A protein surface that mixes acidic side chains, exposed backbone and small hydrophobic patches poses a chemical problem: a binder must cover the greasy parts while replacing the hydrogen bonds that polar groups lose when water is displaced. Here that surface belongs to a sequence annotated as rod shape-determining protein RodA from Kingella kingae, and the binder is a nanobody. All structures and binding effects described here are computed predictions, not laboratory measurements.

Target sequence: MNFEEMRLSTGLTIDAHNSQQIEISGKIYEFPVYLGDEVCPVAYQTEQEITLNDVQAAFEQGANVLLIGTGEKQRFVSPKLVAQAASLGVGLECMTTAAACRTYMLLRSEGRKVCAWLW

Starting nanobody: QVQLQESGGGLVQPGGSLTLSCAASGYLFDISLMGWFRQAPGKENEGVAAIGRSSGGTTYADSVKGRFTISRDNAKDTVYLRMNSLKPEDTAIYYCASAYGSVFSRGFMDYWGQGTQVTVSS

Predicted complex (target, then binder):
Amino acid sequence: MNFEEMRLSTGLTIDAHNSQQIEISGKIYEFPVYLGDEVCPVAYQTEQEITLNDVQAAFEQGANVLLIGTGEKQRFVSPKLVAQAASLGVGLECMTTAAACRTYMLLRSEGRKVCAWLW
Amino acid sequence: QVQLQESGGGLVQPGGSLTLSCAASGYLFDISLMGWFRQAPGKENEGVAAIGRSSGGTTYADSVKGRFTISRDNAKDTVYLRMNSLKPEDTAIYYCASAYGSVFSRGFMDYWGQGTQVTVSS
């Protein structure tokens, strides 16, 4: 056991994923999911439905970086939403889901509080 | 304010069907999600199904996939849960819930209905 693995094991750990499913801390989930304090289902078809209320809820959990994994191709949310998140001190970042998974784990290994929506 | 009124519960035999309705009223402009939770005796409240109000994206608990269908009628501000192939373990109080955000979890719901009883027994 090393301290990096121990630190990751006290929170959500992304173990694997494919286009339909993601394994998090030993459990299999179907996209889309929200990664906050725990893994939650999301009833939106795409990231385009994310609202400021969603951003505020994640900010209240202590995250100042929010990742949006948009599936196999990168898509973008409205610039207005990004600006509104920034005014709260929150970085809202869109990328492919694969990139979001890698970025999530990197930020977690650095001790950062990060939340994510993944499609 | 948002008010949620469930209806359609009752007693049904195993293998039977019921459709629950949840009529929403009040200021609905920012409501993004509506869904159903249930609580069986001695068990924790669990999510059953949810639908996004804009695009109609849905999610279902594994235990009900293929048997339950959530749908909506935005003109009536009503969501429906069609429950087919009912089993005794589906016996519970079913609650309608709504939220301003995307996340279908008990702690993220902003409004709750009063519940409707579904009993599946012979």

Residues are numbered sequentially along each chain, not by an antibody scheme. Substitutions are always in the nanobody, and each variant is compared with the reference, the best design so far.

## Variant 1: Ile51Leu

Introduce Ile51Leu and what you get is essentially no shift in predicted binding. Either side chain at this CDR2 position only grazes target Ala43, so the interface probably has little means of telling the isomers apart. The starting design remains the reference.

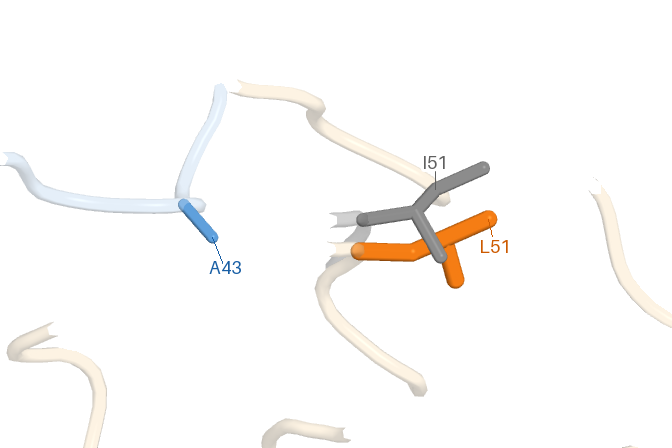
Ile51Leu beside target Ala43, with the old side chain in gray, the new one in orange and the target in blue. Dashes in these pictures mark polar contacts in a single prediction; only those that persist from model to model count as bonds in the text.

## Variant 2: Ser102Gly

With Ser102Gly in place, the nanobody is predicted to bind far better. This CDR3 serine packs against target Tyr44 and hydrogen-bonds to target Asp54 and Trp117. Glycine gives up those contacts but keeps the backbone hydrogen bonds to target Ala43, Tyr44 and Asp54.

Binder Val103 now rests against target Trp117 and binder Ser105 bonds to target Glu38, although binder Gly52 loses its backbone bond to target Ala43. Removing the side chain may let the loop settle into a tight space. This variant becomes the reference.

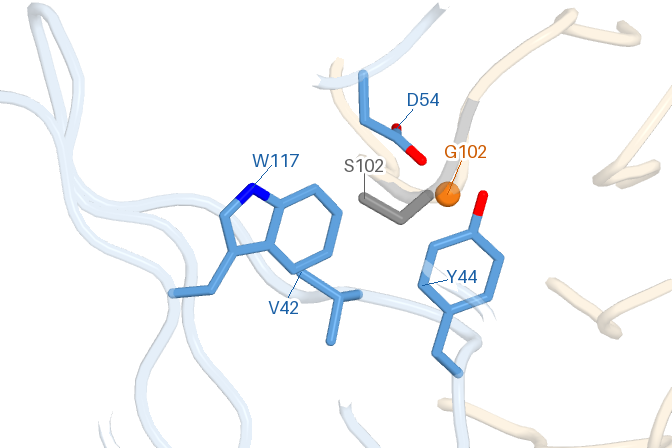
Ser102Gly with target Val42, Tyr44, Asp54 and Trp117.

## Variant 3: Val103Ala/Phe104Gly

Upon Val103Ala/Phe104Gly, the complex is predicted to form far less readily, and the nanobody cannot be placed reliably. In the reference CDR3, Val103 lies against target Tyr34, Cys40 and Trp117, while binder Phe104 covers target Pro41 and pairs with its backbone. Trimming both probably strips away important hydrophobic packing, though their separate costs are unknown. Neither is kept.

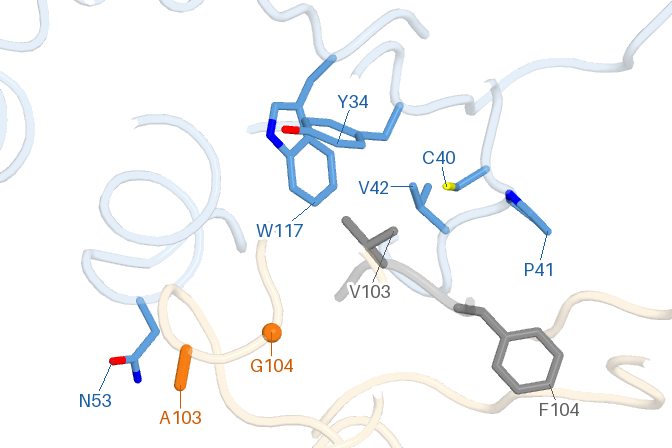
Val103Ala/Phe104Gly laid onto the reference pose, with target Tyr34, Cys40, Pro41 and Trp117.

## Variant 4: Gly52Arg

It would seem that Gly52Arg leaves predicted affinity far lower. The CDR2 glycine only brushes target Ala43, and with arginine no dependable binding geometry emerges. A long, charged side chain may be hard to accommodate here, even with target Glu49 nearby. The reference stands.

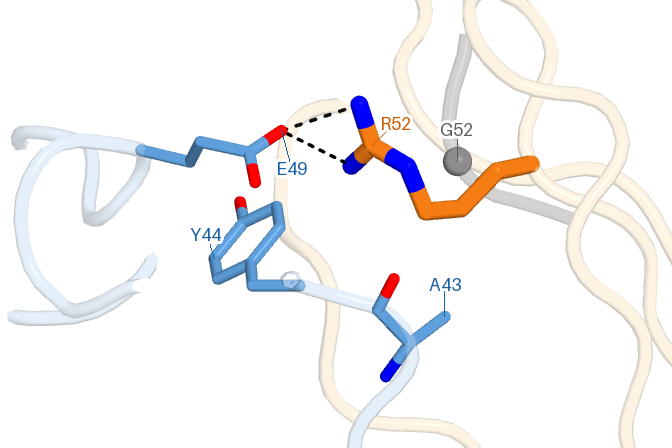
Gly52Arg with target Ala43, Tyr44 and Glu49.

## Variant 5: Gly57Ala/Gly102Arg

Introduce Gly57Ala/Gly102Arg and you get a steep decline in predicted binding, with no trustworthy model of the complex. Gly57 in CDR2 merely skims target Ala43 and Gln45, whereas binder Gly102 holds its backbone close against the target. Crowding at 102 is the likelier cause, but the pair cannot prove it. Both are dropped.

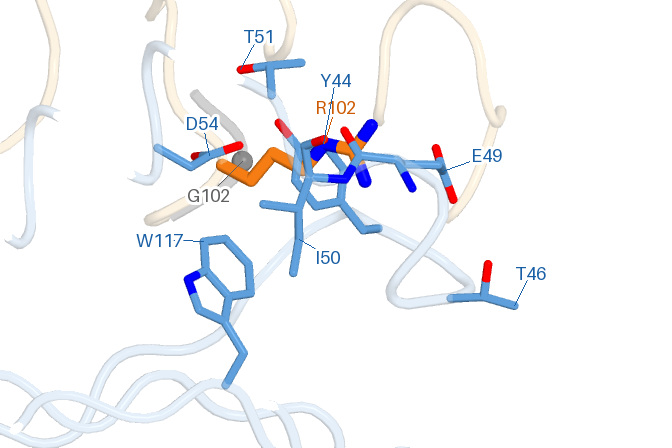
Gly102Arg laid onto the reference pose, with target Tyr44, Glu49, Asp54 and Trp117.

## Variant 6: Gly52Leu/Phe104Arg

With Gly52Leu/Phe104Arg in place, the nanobody is expected to bind far worse, and its position becomes uncertain. Leucine adds bulk beside target Ala43, while arginine replaces the ring that covers target Pro41. Aromatic rings pack well against proline, so that loss could be costly, but either substitution may be responsible. The reference is unchanged.

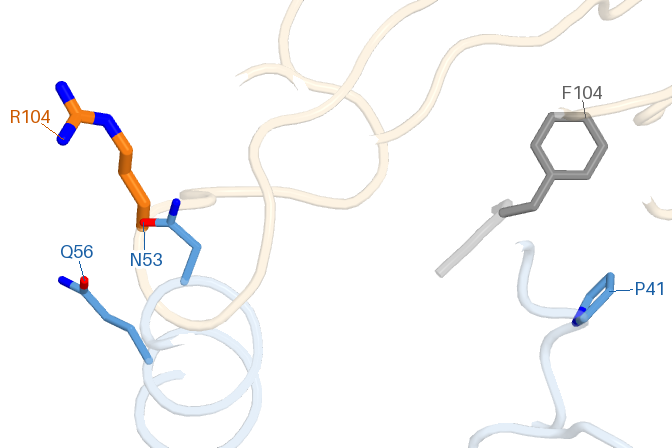
Phe104Arg laid onto the reference pose, with target Pro41, Asn53 and Gln56.

## Variant 7: Gly52Ser/Gly107Arg

Upon Gly52Ser/Gly107Arg, the modelled complex forms more readily. Binder Ser52 turns a glancing contact with target Ala43 into packing and hydrogen-bonds to target Glu49. In CDR3, where Gly107 has no lasting partner, arginine forms a salt bridge with target Asp37.

Binder Ser54 also reaches target Glu49, and binder Thr59 shifts from target Pro41 to Ala43, while hydrogen bonds to target Gln45 and Glu38 disappear. Both new side chains suit an acidic surface, so neither can take sole credit. Both enter the reference.

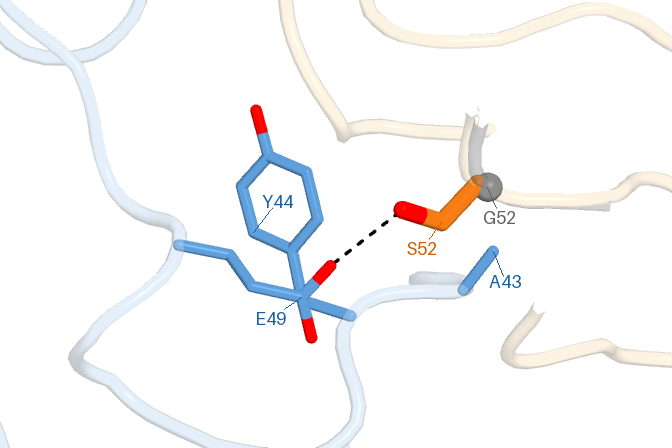
Gly52Ser with target Ala43, Tyr44 and Glu49.

## Variant 8: Leu33Tyr/Phe108Tyr

It would seem that Leu33Tyr/Phe108Tyr leaves computed affinity lower. Tyr33 in CDR1 meets target Ala43 more fully than leucine does. Tyr108 in CDR3 stays against target Tyr34 but trades packing with target Ala57 for a hydrogen bond to target Gln61.

New contacts arise at target Val42, yet binder Ser52, Ser55 and Thr59 each lose some packing. The larger side chains may disturb the fit by more than their new contacts repay. Neither is retained.

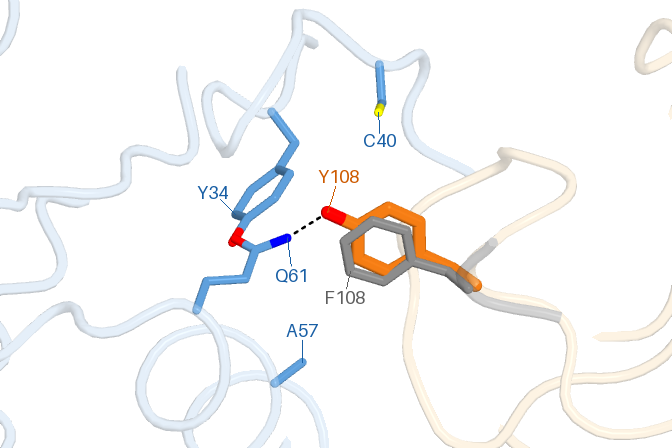
Phe108Tyr with target Tyr34, Cys40, Ala57 and Gln61.

## Variant 9: Ser54Thr/Gly56Phe

Introduce Ser54Thr/Gly56Phe and predicted binding hardly shifts. In CDR2, threonine preserves the hydroxyl and its hydrogen bond to target Glu49. Phenylalanine, like the glycine it replaces, only grazes target Gln45, so its ring probably buries little. The reference stays.

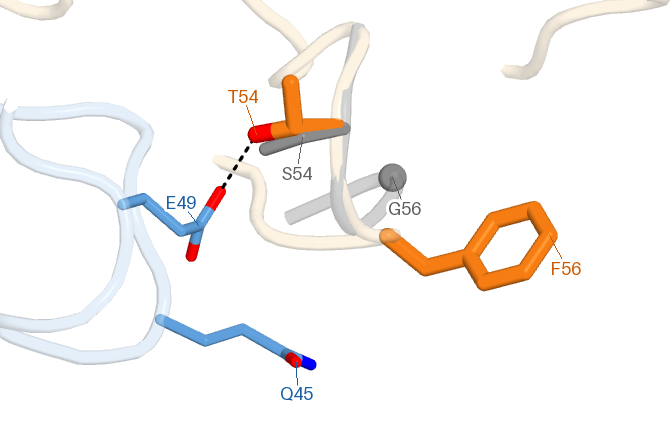
Ser54Thr/Gly56Phe with target Gln45 and Glu49.

## Variant 10: Ser52Ile/Thr58His

With Ser52Ile/Thr58His in place, the nanobody is predicted to bind about the same. Binder Ile52 cannot hydrogen-bond to target Glu49 but packs against target Tyr44 as well as Ala43. His58, also in CDR2, replaces a faint contact with a backbone bond to target Ala43.

Binder Ser32, Ser54 and Ser55 lose contacts, so gains and losses may cancel. Position 52 can evidently hold some bulk, at least in this setting. The pair is not adopted.

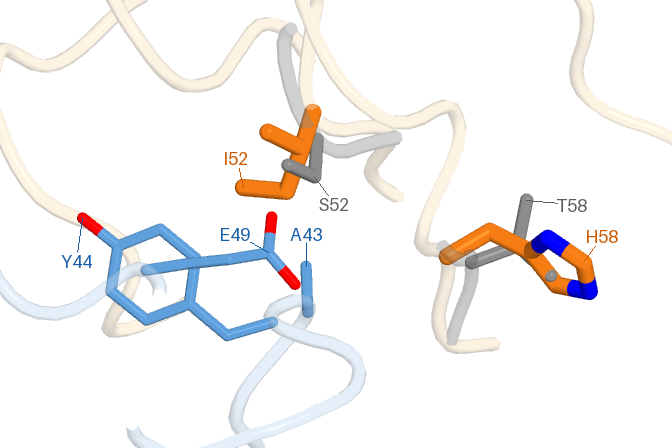
Ser52Ile/Thr58His with target Ala43, Tyr44 and Glu49.

## Variant 11: Ser54Arg/Gly57Ala

Upon Ser54Arg/Gly57Ala, the complex is expected to form about as readily. Binder Arg54 loses serine's hydrogen bond to target Glu49 and makes no salt bridge in return: nearby opposite charges do not necessarily pair. Binder Ala57 gains packing against target Tyr44 and Gln45, while binder Ser52 and Ser55 lose some. The reference is unchanged, but the tolerance of alanine points further toward Gly102Arg as the problem in variant 5.

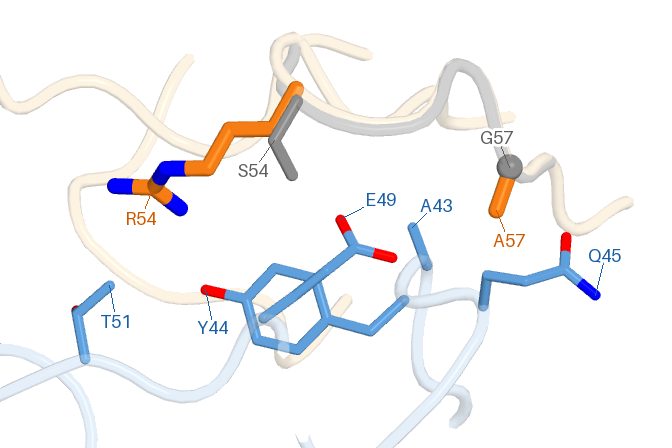
Ser54Arg/Gly57Ala with target Ala43, Tyr44, Gln45, Glu49 and Thr51.

## Variant 12: Gly101Arg/Gly102Arg

It would seem that Gly101Arg/Gly102Arg leaves predicted affinity far lower, with no credible docked arrangement. In the reference CDR3, Gly101 lightly touches target Tyr44 and Asp54, and the backbone of binder Gly102 bonds to both. Despite the acidic surroundings, two arginines probably prevent this close approach. Both are discarded.

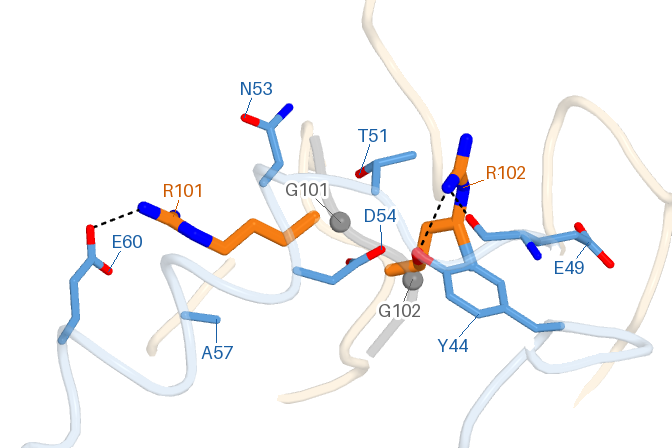
Gly101Arg/Gly102Arg with target Tyr44, Glu49, Asn53, Asp54 and Glu60.

## Variant 13: Ser54Phe/Arg107His

Introduce Ser54Phe/Arg107His and you get no real shift in predicted binding. Binder Phe54 loses the bond to target Glu49, and binder His107 gives up the salt bridge with target Asp37, only brushing target Glu38. The contacts do not explain why this costs so little, though solvent-exposed polar pairs are often worth little. The reference holds.

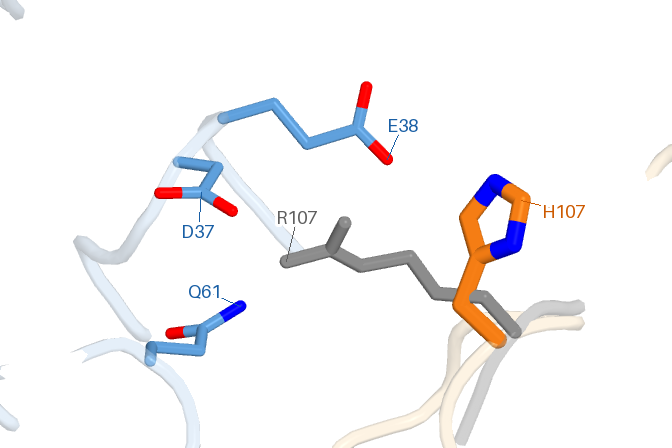
Arg107His with target Asp37, Glu38 and Gln61.

## Variant 14: Phe29Gly/Gly101Val

With Phe29Gly/Gly101Val in place, the nanobody is predicted to bind better. Position 29 in CDR1 has no persistent target contact before or after. Binder Val101 packs against target Asn53 and Asp54, where glycine offers almost nothing. Binder Ser52 also gains packing with target Tyr44, and binder Ser105 regains its bond to target Glu38. A compact valine filling spare room is the plausible explanation, although no variant isolates it. Both substitutions join the reference.

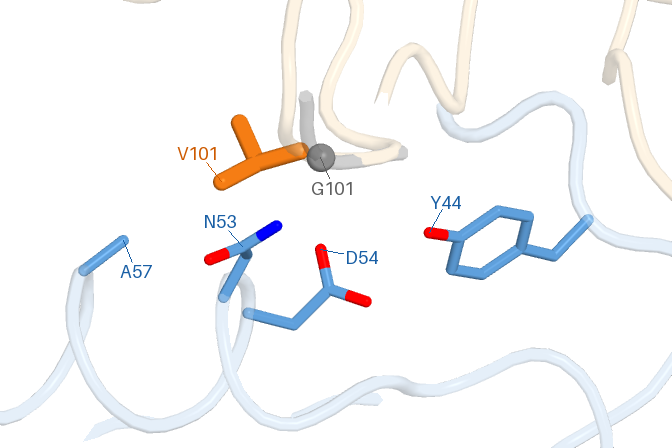
Gly101Val with target Tyr44, Asn53, Asp54 and Ala57.

## Variant 15: Ser54Phe

Upon Ser54Phe, the modelled complex forms about as readily. The ring only skims target Glu49 and Thr51, the hydroxyl's bond is lost, and so are the contacts just gained by binder Ser52 and Ser105. Tested alone, the hydrogen bond at position 54 appears dispensable. The reference keeps serine.

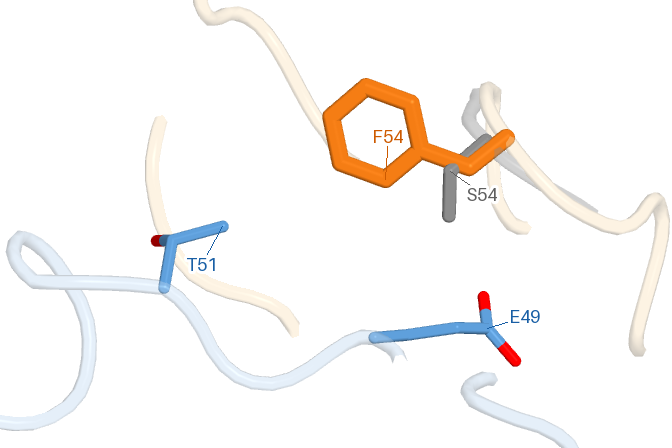
Ser54Phe with target Glu49 and Thr51.

## What the predictions favor

The best design overall is variant 14, which carries Phe29Gly/Gly52Ser/Gly101Val/Ser102Gly/Gly107Arg and is predicted to bind far better than the starting nanobody.

Final nanobody: QVQLQESGGGLVQPGGSLTLSCAASGYLGDISLMGWFRQAPGKENEGVAAISRSSGGTTYADSVKGRFTISRDNAKDTVYLRMNSLKPEDTAIYYCASAYVGVFSRRFMDYWGQGTQVTVSS

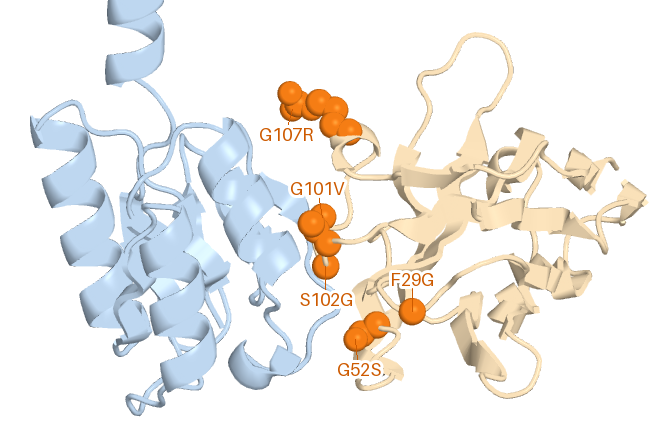
The whole final complex, with the target in pale blue, the nanobody in pale orange and the side chains that differ from the start as orange spheres.

The predictions favor a CDR3 that fits closely against this target. Glycine at binder position 102 has the clearest support, with its backbone bonding to target Tyr44 and Asp54. Around it, the preferred side chains are hydrophobic: Val103 against target Tyr34, Cys40 and Trp117, Phe104 over target Pro41, Phe108 against target Tyr34 and Ala57, and probably Val101 beside target Asn53 and Asp54.

In CDR2, serines at 52, 54 and 55 bond to target Glu49, but 52 also accepts isoleucine alongside His58, and 54 accepts varied side chains. Framework Lys65 pairs with target Glu30, though its value is untested, while the salt bridge from binder Arg107 is not among the final contacts.

The predictions argue against arginine at binder position 52 or 102, trimming 103 and 104 together, and pairing tyrosines at 33 and 108. On this acidic site, they reward a snug fit more consistently than added positive charge.